Tuning an antibody Fv against a toxin from the PVC group

The target was a toxin from the PVC group of bacteria, possibly a single domain of it: MKKVFDWNNAKNKKLIKERHISFEAVVSLIESGNIIALVTGKGKYAHQKQFIVELNRYIYVIPFVEDEKKIFLKTIIPSRRLTKKFLSGGTGHEKI

The starting binder was an antibody Fv: VH: QVQLVQSGAELKKPGSSVKVSCKASGYSDDYFFNNWVKQAPGQGLEWIGRIFLFIDVTHYNQDFKDKATLTVDKSTNTAYMELSSLRSEDTAVYYCARSYFRGDYDWGQGTLVTVSS VL: DIQMTQSPSTLSASVGDRVTITCKASENIGLYLSWYQQKPGKAPKLLIYGGSKQQTGVPSRFSGSGSGTDFTLTISSLQPDDFATYYCGQARNQSLTFGQGTKVEVK

The two are predicted to dock like this:
Amino acid sequence: MKKVFDWNNAKNKKLIKERHISFEAVVSLIESGNIIALVTGKGKYAHQKQFIVELNRYIYVIPFVEDEKKIFLKTIIPSRRLTKKFLSGGTGHEKI
Amino acid sequence: QVQLVQSGAELKKPGSSVKVSCKASGYSDDYFFNNWVKQAPGQGLEWIGRIFLFIDVTHYNQDFKDKATLTVDKSTNTAYMELSSLRSEDTAVYYCARSYFRGDYDWGQGTLVTVSS
Amino acid sequence: DIQMTQSPSTLSASVGDRVTITCKASENIGLYLSWYQQKPGKAPKLLIYGGSKQQTGVPSRFSGSGSGTDFTLTISSLQPDDFATYYCGQARNQSLTFGQGTKVEVK
């Protein structure tokens, strides 16, 4: 039984406008299996799960909740710490 | 305390098929990646493919796309690899490997598949 | 595909030696590099992930370094339990590719 992805449409418009990234782009990565990890949140966020993905050589965290039929994506958070952890082999000296 | 237990050794004739199982315990959900790896006698490790169980997405090494079929039975937490049209070069130990993160794998004990006439 | 080239293929060493194994990727893999130990008749065992991070329970004499394309596994003082074959493996692009292996054997 395959769940569908969903999100708040106003949040998606804000992400596109302010961060130039969409839930559709993230879902495309997830559905193609291009995922670094799926983890559970810590502390006060233990009720949420998080996809960790790479897009355009940067690492993003996508918190979500789920029920029997849906995976609801809450936001898309850029992570400098995880970008350094997974991609730092080129810091300061990489040619783009 | 993750445990991956694979099915026993198989002796097969050329042209037949084989289905290797890999049962997991200690995983409480479907958040993990399941990989299959081939090791021919005296040789190194060769990746066959993987499945991300949470959304049932499968990727194959191009060299195995027409040889291997990967599936999972979530109700028994068991992954399967079927090898078709067996040939002598398919003789190898086949490993399953699982992790929640890309690259941090727990390995099963291996299953020897021998293909001989 | 990203190709991984290990060096050397075979290495003779004595207990107490410092052992260095190198692994070169055909393109930049960041820190998506792991090292595995395999003994005859056994499954591979994860030693190092993320280029340099020790897996739980791995002795401190095992260390990893490098990033991008060039990676090194070092055993600071070889022990009898360390005679085995070692593999590097990359996970940068969703597939796994492995080096051909380095057999560390008794001198």

Binder residues carry H: or L: for the heavy or light chain and are numbered sequentially along each; target residues have no prefix. All structures here were modeled, so every effect on binding should be read as a prediction.

The site centered on the loop and strand from Gly33 to Leu38. On one side, H:Phe54 lay among Leu38, Phe51, Phe64, Glu66 and Ile71. In the middle, H:Arg102 hydrogen bonded along Asn34, Ile35 and Ile36. On the other side, the light chain met the helix bearing Phe86 and Leu87, and L:Arg92 formed a salt bridge with Glu54.

The first round tried H:Phe33Trp, and predicted binding was essentially unchanged. The phenylalanine had rested against Ile35, whereas the tryptophan leaned on Gly33 and hydrogen bonded to the Ile35 backbone. The Fv shifted, gaining a backbone bond between H:Tyr31 and Leu38 but losing the bond from H:Arg102 to Asn34, so gains and losses may have cancelled. The starting design remained the running best.

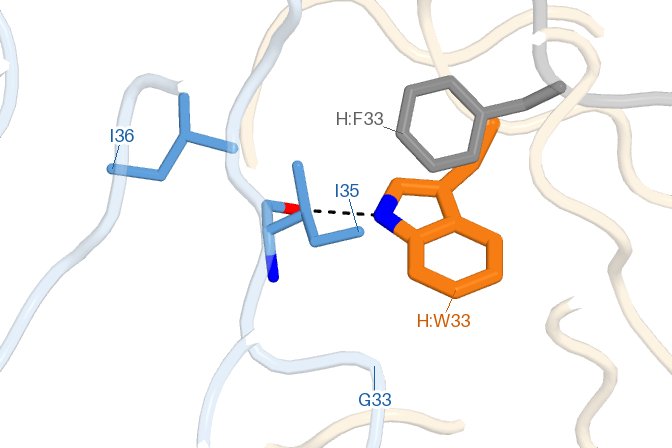
H:Phe33Trp near Gly33, Ile35 and Ile36, with the old side chain gray, the new one orange and target residues blue. Here and below, any dashes link polar atoms that lie close in one sampled model; a bond that most other predictions lack is treated as absent in the text.

H:Phe52Tyr + L:Arg92Tyr was predicted to bind about as well as the start. H:Tyr52 exchanged nonpolar contact with Ile35 and Leu38 for a hydrogen bond to the Gly33 backbone, while H:Arg50 lost its own bond there. L:Tyr92 replaced the salt bridge with hydrogen bonds to Glu54 and Arg57, removing a positive charge from beside the latter. Neither was kept.

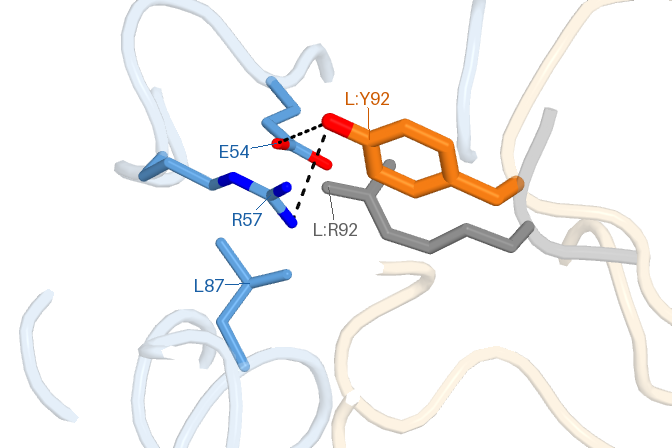
L:Arg92Tyr beside Glu54, Arg57 and Leu87.

With L:Leu31Arg, predicted binding was again unchanged. The arginine kept the main-chain hydrogen bond to Phe86 and stretched along Phe86 to Gly89, where the leucine had lain against Ser88. The cost of ordering a long, flexible side chain may have offset the extra contact.

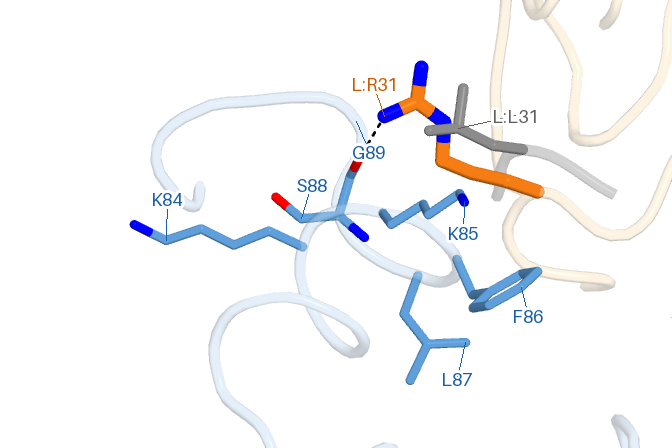
L:Leu31Arg along the target segment from Lys84 to Gly89.

H:Phe54Gly gave a poorer predicted binder. The variant could not be placed on the target reliably, so there were no new contacts to read. Glycine removed the whole ring from the largely hydrophobic patch around Leu38, Phe51, Phe64 and Ile71, which suggests that the ring was an anchor.

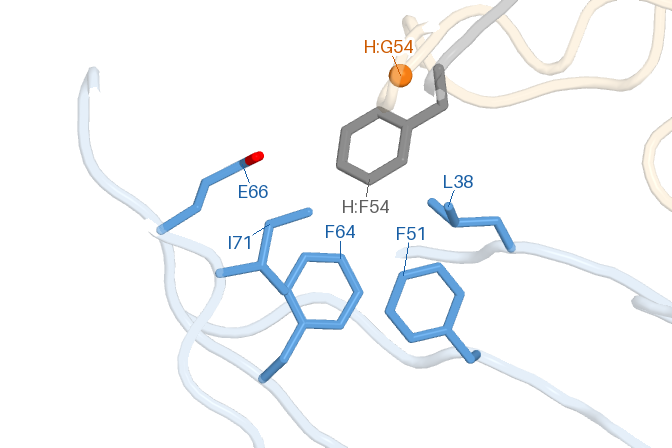
H:Phe54Gly among Leu38, Phe51, Phe64, Glu66 and Ile71.

Next came H:Tyr31Phe + H:Ile55Ser, for which predicted binding was weaker and the docking uncertain. Phenylalanine lacks the hydroxyl that presumably made the hydrogen bond to Lys49, and serine is a small, polar substitute for an isoleucine resting on Ile30. Either loss could have been responsible.

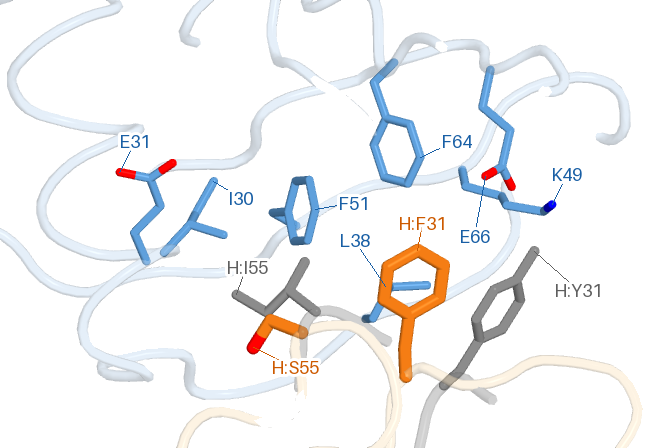
H:Tyr31Phe + H:Ile55Ser laid onto the earlier design's pose, near Ile30, Leu38 and Lys49.

H:Val57Arg + L:Arg92Tyr left predicted binding about where it was. H:Arg57 gave up the valine's contact with Gly33 and brought its charge close to the target's Lys2, while L:Tyr92 again hydrogen bonded to the target's Glu54 and Arg57. The mutations may have offset each other, or both may have mattered little.

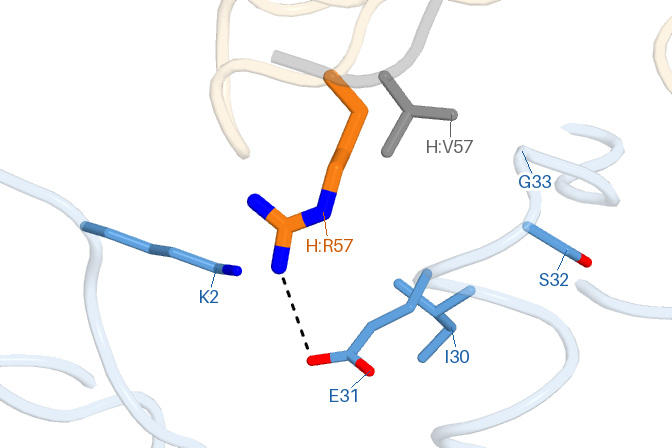
H:Val57Arg with Lys2 and the stretch from Ile30 to Gly33.

Predicted binding was also unchanged by L:Arg92Ser. The short serine made no lasting contact with the target. Both the attraction to Glu54 and the repulsion from Arg57 disappeared, so the arginine's net contribution in the starting design was probably small.

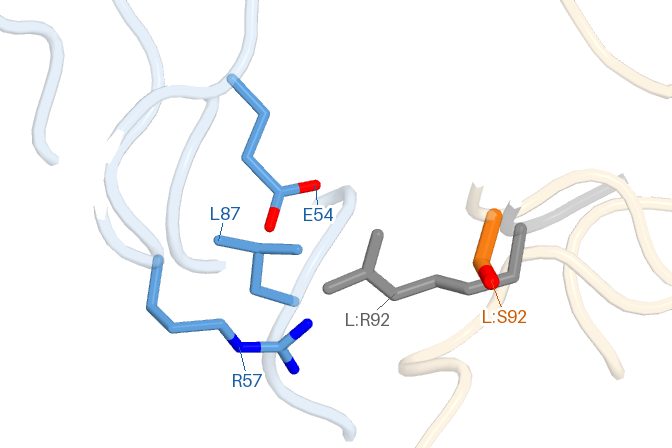
L:Arg92Ser with Glu54, Arg57 and Leu87.

H:Arg102Gln + L:Gly30Lys was predicted to bind worse, and no dependable model of the complex emerged. The shorter glutamine may have failed to reproduce the arginine's hydrogen bonds and packing from Asn34 to Ile36. Alternatively, lysine may have fitted poorly where glycine had only grazed Phe86.

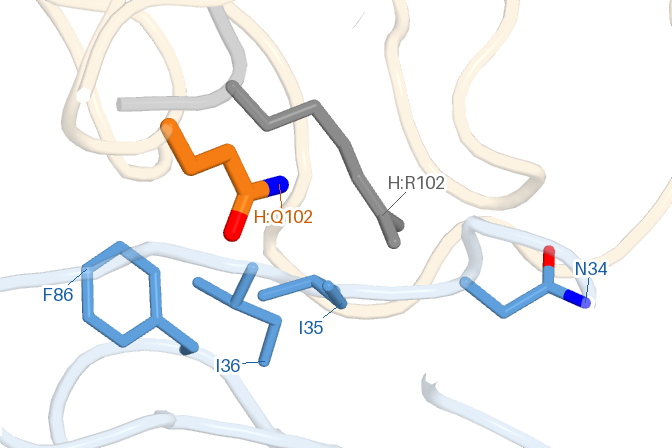
H:Arg102Gln beside Asn34, Ile35, Ile36 and Phe86.

L:Gly30Tyr + L:Gln94Ile was expected to be a stronger binder and became the running best. Where glycine had offered almost nothing, L:Tyr30 lay against Leu87 and Arg57 and hydrogen bonded to the latter, a good use of a ring with a polar tip. L:Ile94 sat on Asn34 as the glutamine had. The tyrosine's contacts were the more obvious gain, but this round did not separate the two mutations.

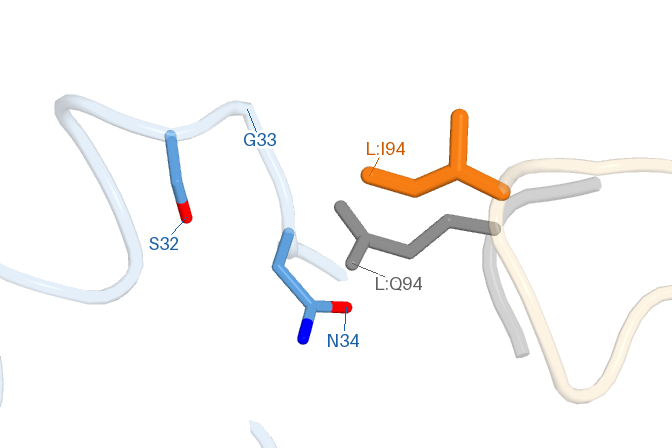
L:Gln94Ile next to Ser32, Gly33 and Asn34.

On this new background, L:Arg92Tyr alone was predicted to bind far worse. The Glu54 salt bridge was gone, and this time the tyrosine found no stable partner. H:Phe33 and H:Arg102 also lost their packing against Ile36. One possibility is that L:Tyr30, now beside Arg57, denied a second tyrosine the position it had adopted earlier.

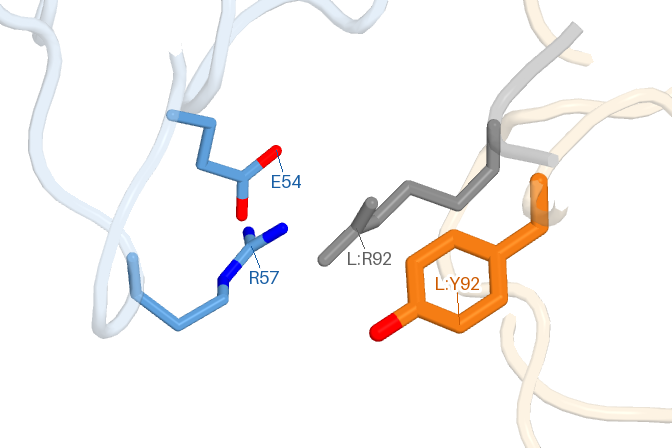
L:Arg92Tyr with Glu54 and Arg57.

Predicted binding was reduced by H:Val57Gln + L:Arg92Tyr. The glutamine hydrogen bonded to the backbone of Ile30 and Glu31, where valine had only skimmed the surface, but the tyrosine hardly reached Glu54, and both H:Arg102 and L:Ile94 lost contacts with Asn34. Given the preceding round, the tyrosine was the likelier cause.

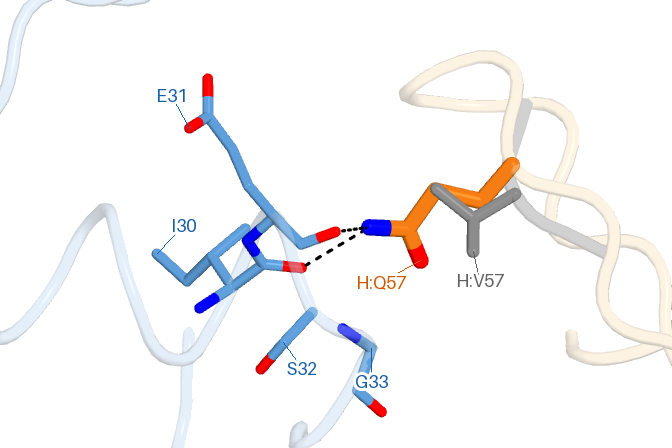
H:Val57Gln along Ile30, Glu31, Ser32 and Gly33.

L:Tyr32Arg made a much poorer predicted binder. The tyrosine had hydrogen bonded to Glu54 while covering Phe86 and Leu87. Arginine kept only the Phe86 contact and, despite its charge, formed no salt bridge with Glu54. H:Arg102 also lost hydrogen bonds to Asn34 and Ile36, suggesting that the ring helped seat the center of the interface.

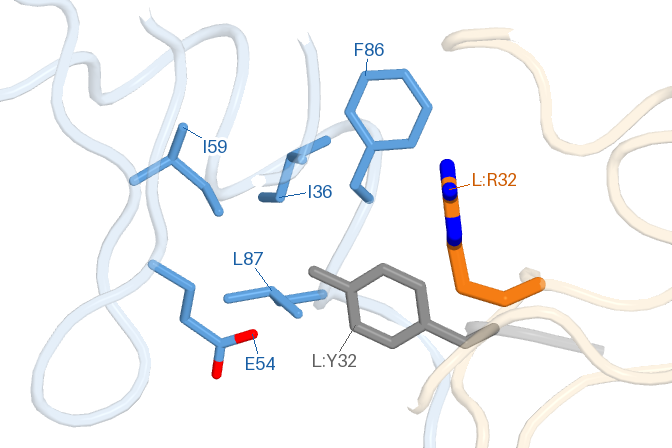
L:Tyr32Arg among Ile36, Glu54, Ile59, Phe86 and Leu87.

With H:Phe101Met, predicted binding was improved, and the mutation joined the running best. The phenylalanine had contacted Ala37, Val39 and Ile52; methionine kept Ala37 and reached Phe86 instead. Its flexible nonpolar chain probably fitted between strand and helix more easily than a rigid ring.

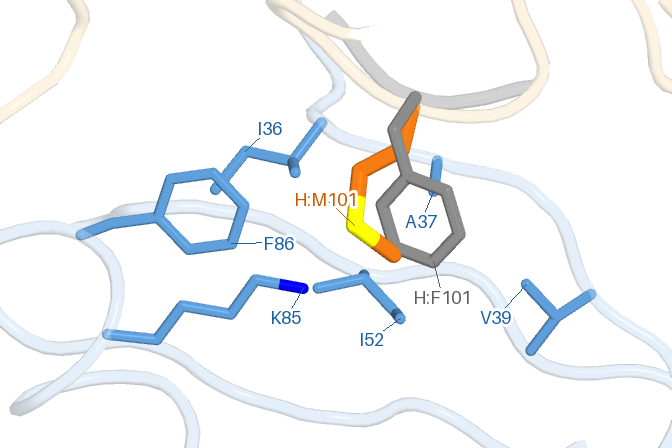
H:Phe101Met with Ala37, Val39, Ile52 and Phe86.

Predicted binding was far weaker for L:Tyr30Leu + L:Leu31Ile. L:Leu30 still touched Leu87 but lacked the tyrosine's reach to Gly90 and Gly92. L:Ile31 stayed against Phe86 without the main-chain hydrogen bond, and L:Tyr32 lost its hold on Glu54 and Phe86. Isoleucine branches close to the backbone and may have distorted the loop, although the missing ring could matter as much.

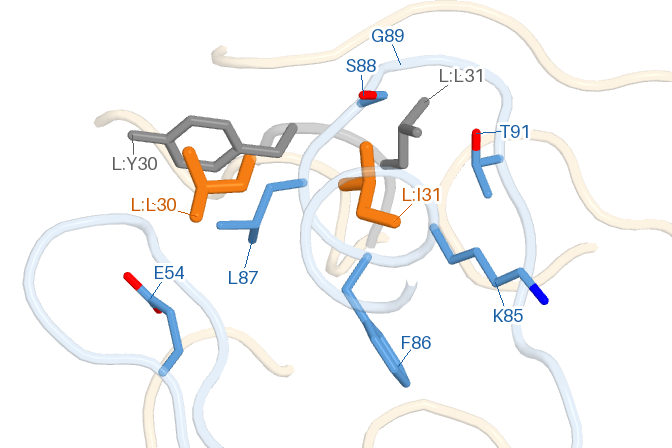
L:Tyr30Leu + L:Leu31Ile near Glu54 and the segment from Lys85 to Gly89.

L:Ile94Ser was expected to be a weaker binder. Serine only brushed Asn34, against which the isoleucine had packed, and the hydrogen bond from H:Arg102 to Asn34 disappeared. A larger side chain here may hold the asparagine in place for the heavy chain.

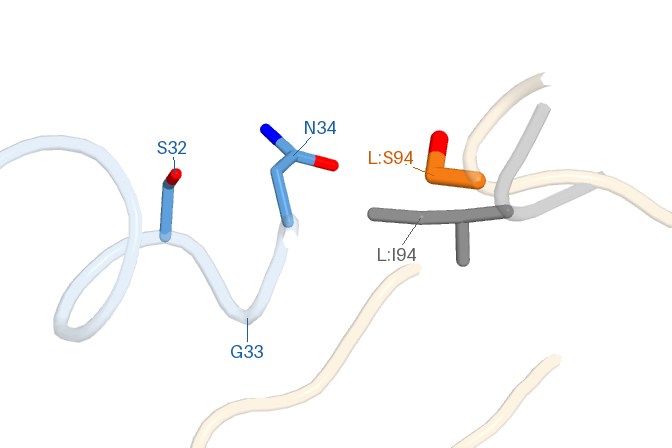
L:Ile94Ser next to Ser32, Gly33 and Asn34.

H:Ile55Leu + H:Tyr100His was predicted to bind better and became the running best. Leucine kept the contact with Ile30 and dropped that with Glu31, while histidine, like the tyrosine before it, only grazed Ile36 to Leu38. These contacts do not explain the gain, and neither mutation can be credited alone.

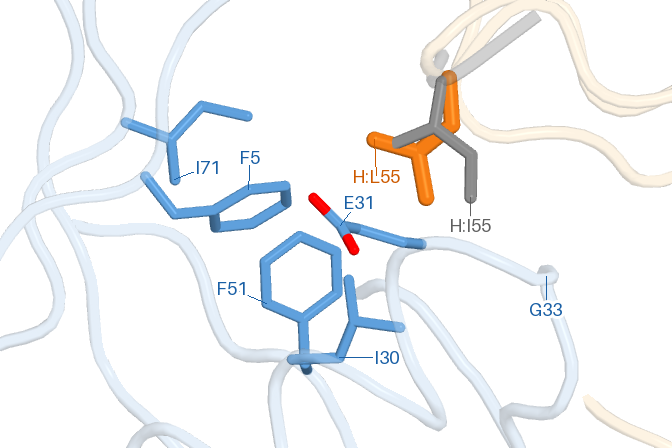
H:Ile55Leu with Phe5, Ile30, Glu31, Phe51 and Ile71.

The best design overall therefore carried H:Ile55Leu + H:Tyr100His + H:Phe101Met + L:Gly30Tyr + L:Gln94Ile. Its interface was modeled with confidence, and it was predicted to bind far better than the start.

Its sequence was: VH: QVQLVQSGAELKKPGSSVKVSCKASGYSDDYFFNNWVKQAPGQGLEWIGRIFLFLDVTHYNQDFKDKATLTVDKSTNTAYMELSSLRSEDTAVYYCARSHMRGDYDWGQGTLVTVSS VL: DIQMTQSPSTLSASVGDRVTITCKASENIYLYLSWYQQKPGKAPKLLIYGGSKQQTGVPSRFSGSGSGTDFTLTISSLQPDDFATYYCGQARNISLTFGQGTKVEVK

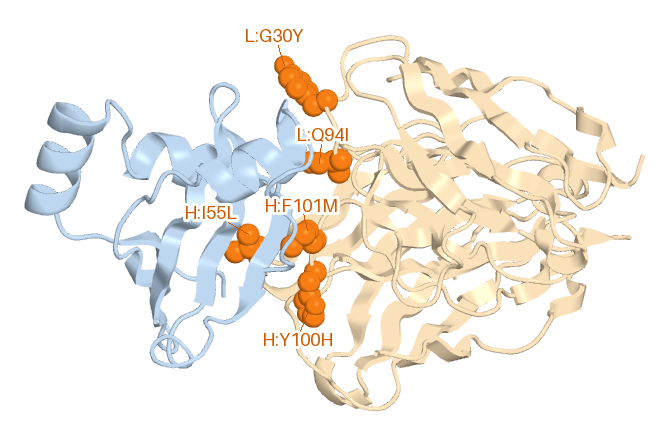
The whole final complex, with the target pale blue, the binder pale orange and side chains that differ from the start as orange spheres.

For this target, the predictions favor an aromatic ring at H:54 in the patch around Phe51 and Phe64, supported by an aliphatic residue at H:55 on Ile30 and a tyrosine at H:31 by Lys49. In the center they favor H:Arg102 bonded along Asn34 to Ile36, a flexible hydrophobic methionine at H:101, and enough bulk at L:94 to cover Asn34. At the helix they favor tyrosines at L:30 and L:32, which combine packing on Leu87 with hydrogen bonds to Arg57 and Glu54, and a residue at L:31 that preserves the backbone bond to Phe86. They argue against stripping H:54 or L:94 down to a small residue, replacing the L:32 ring with arginine, and exchanging L:Arg92 for tyrosine once L:Tyr30 and L:Ile94 are in place.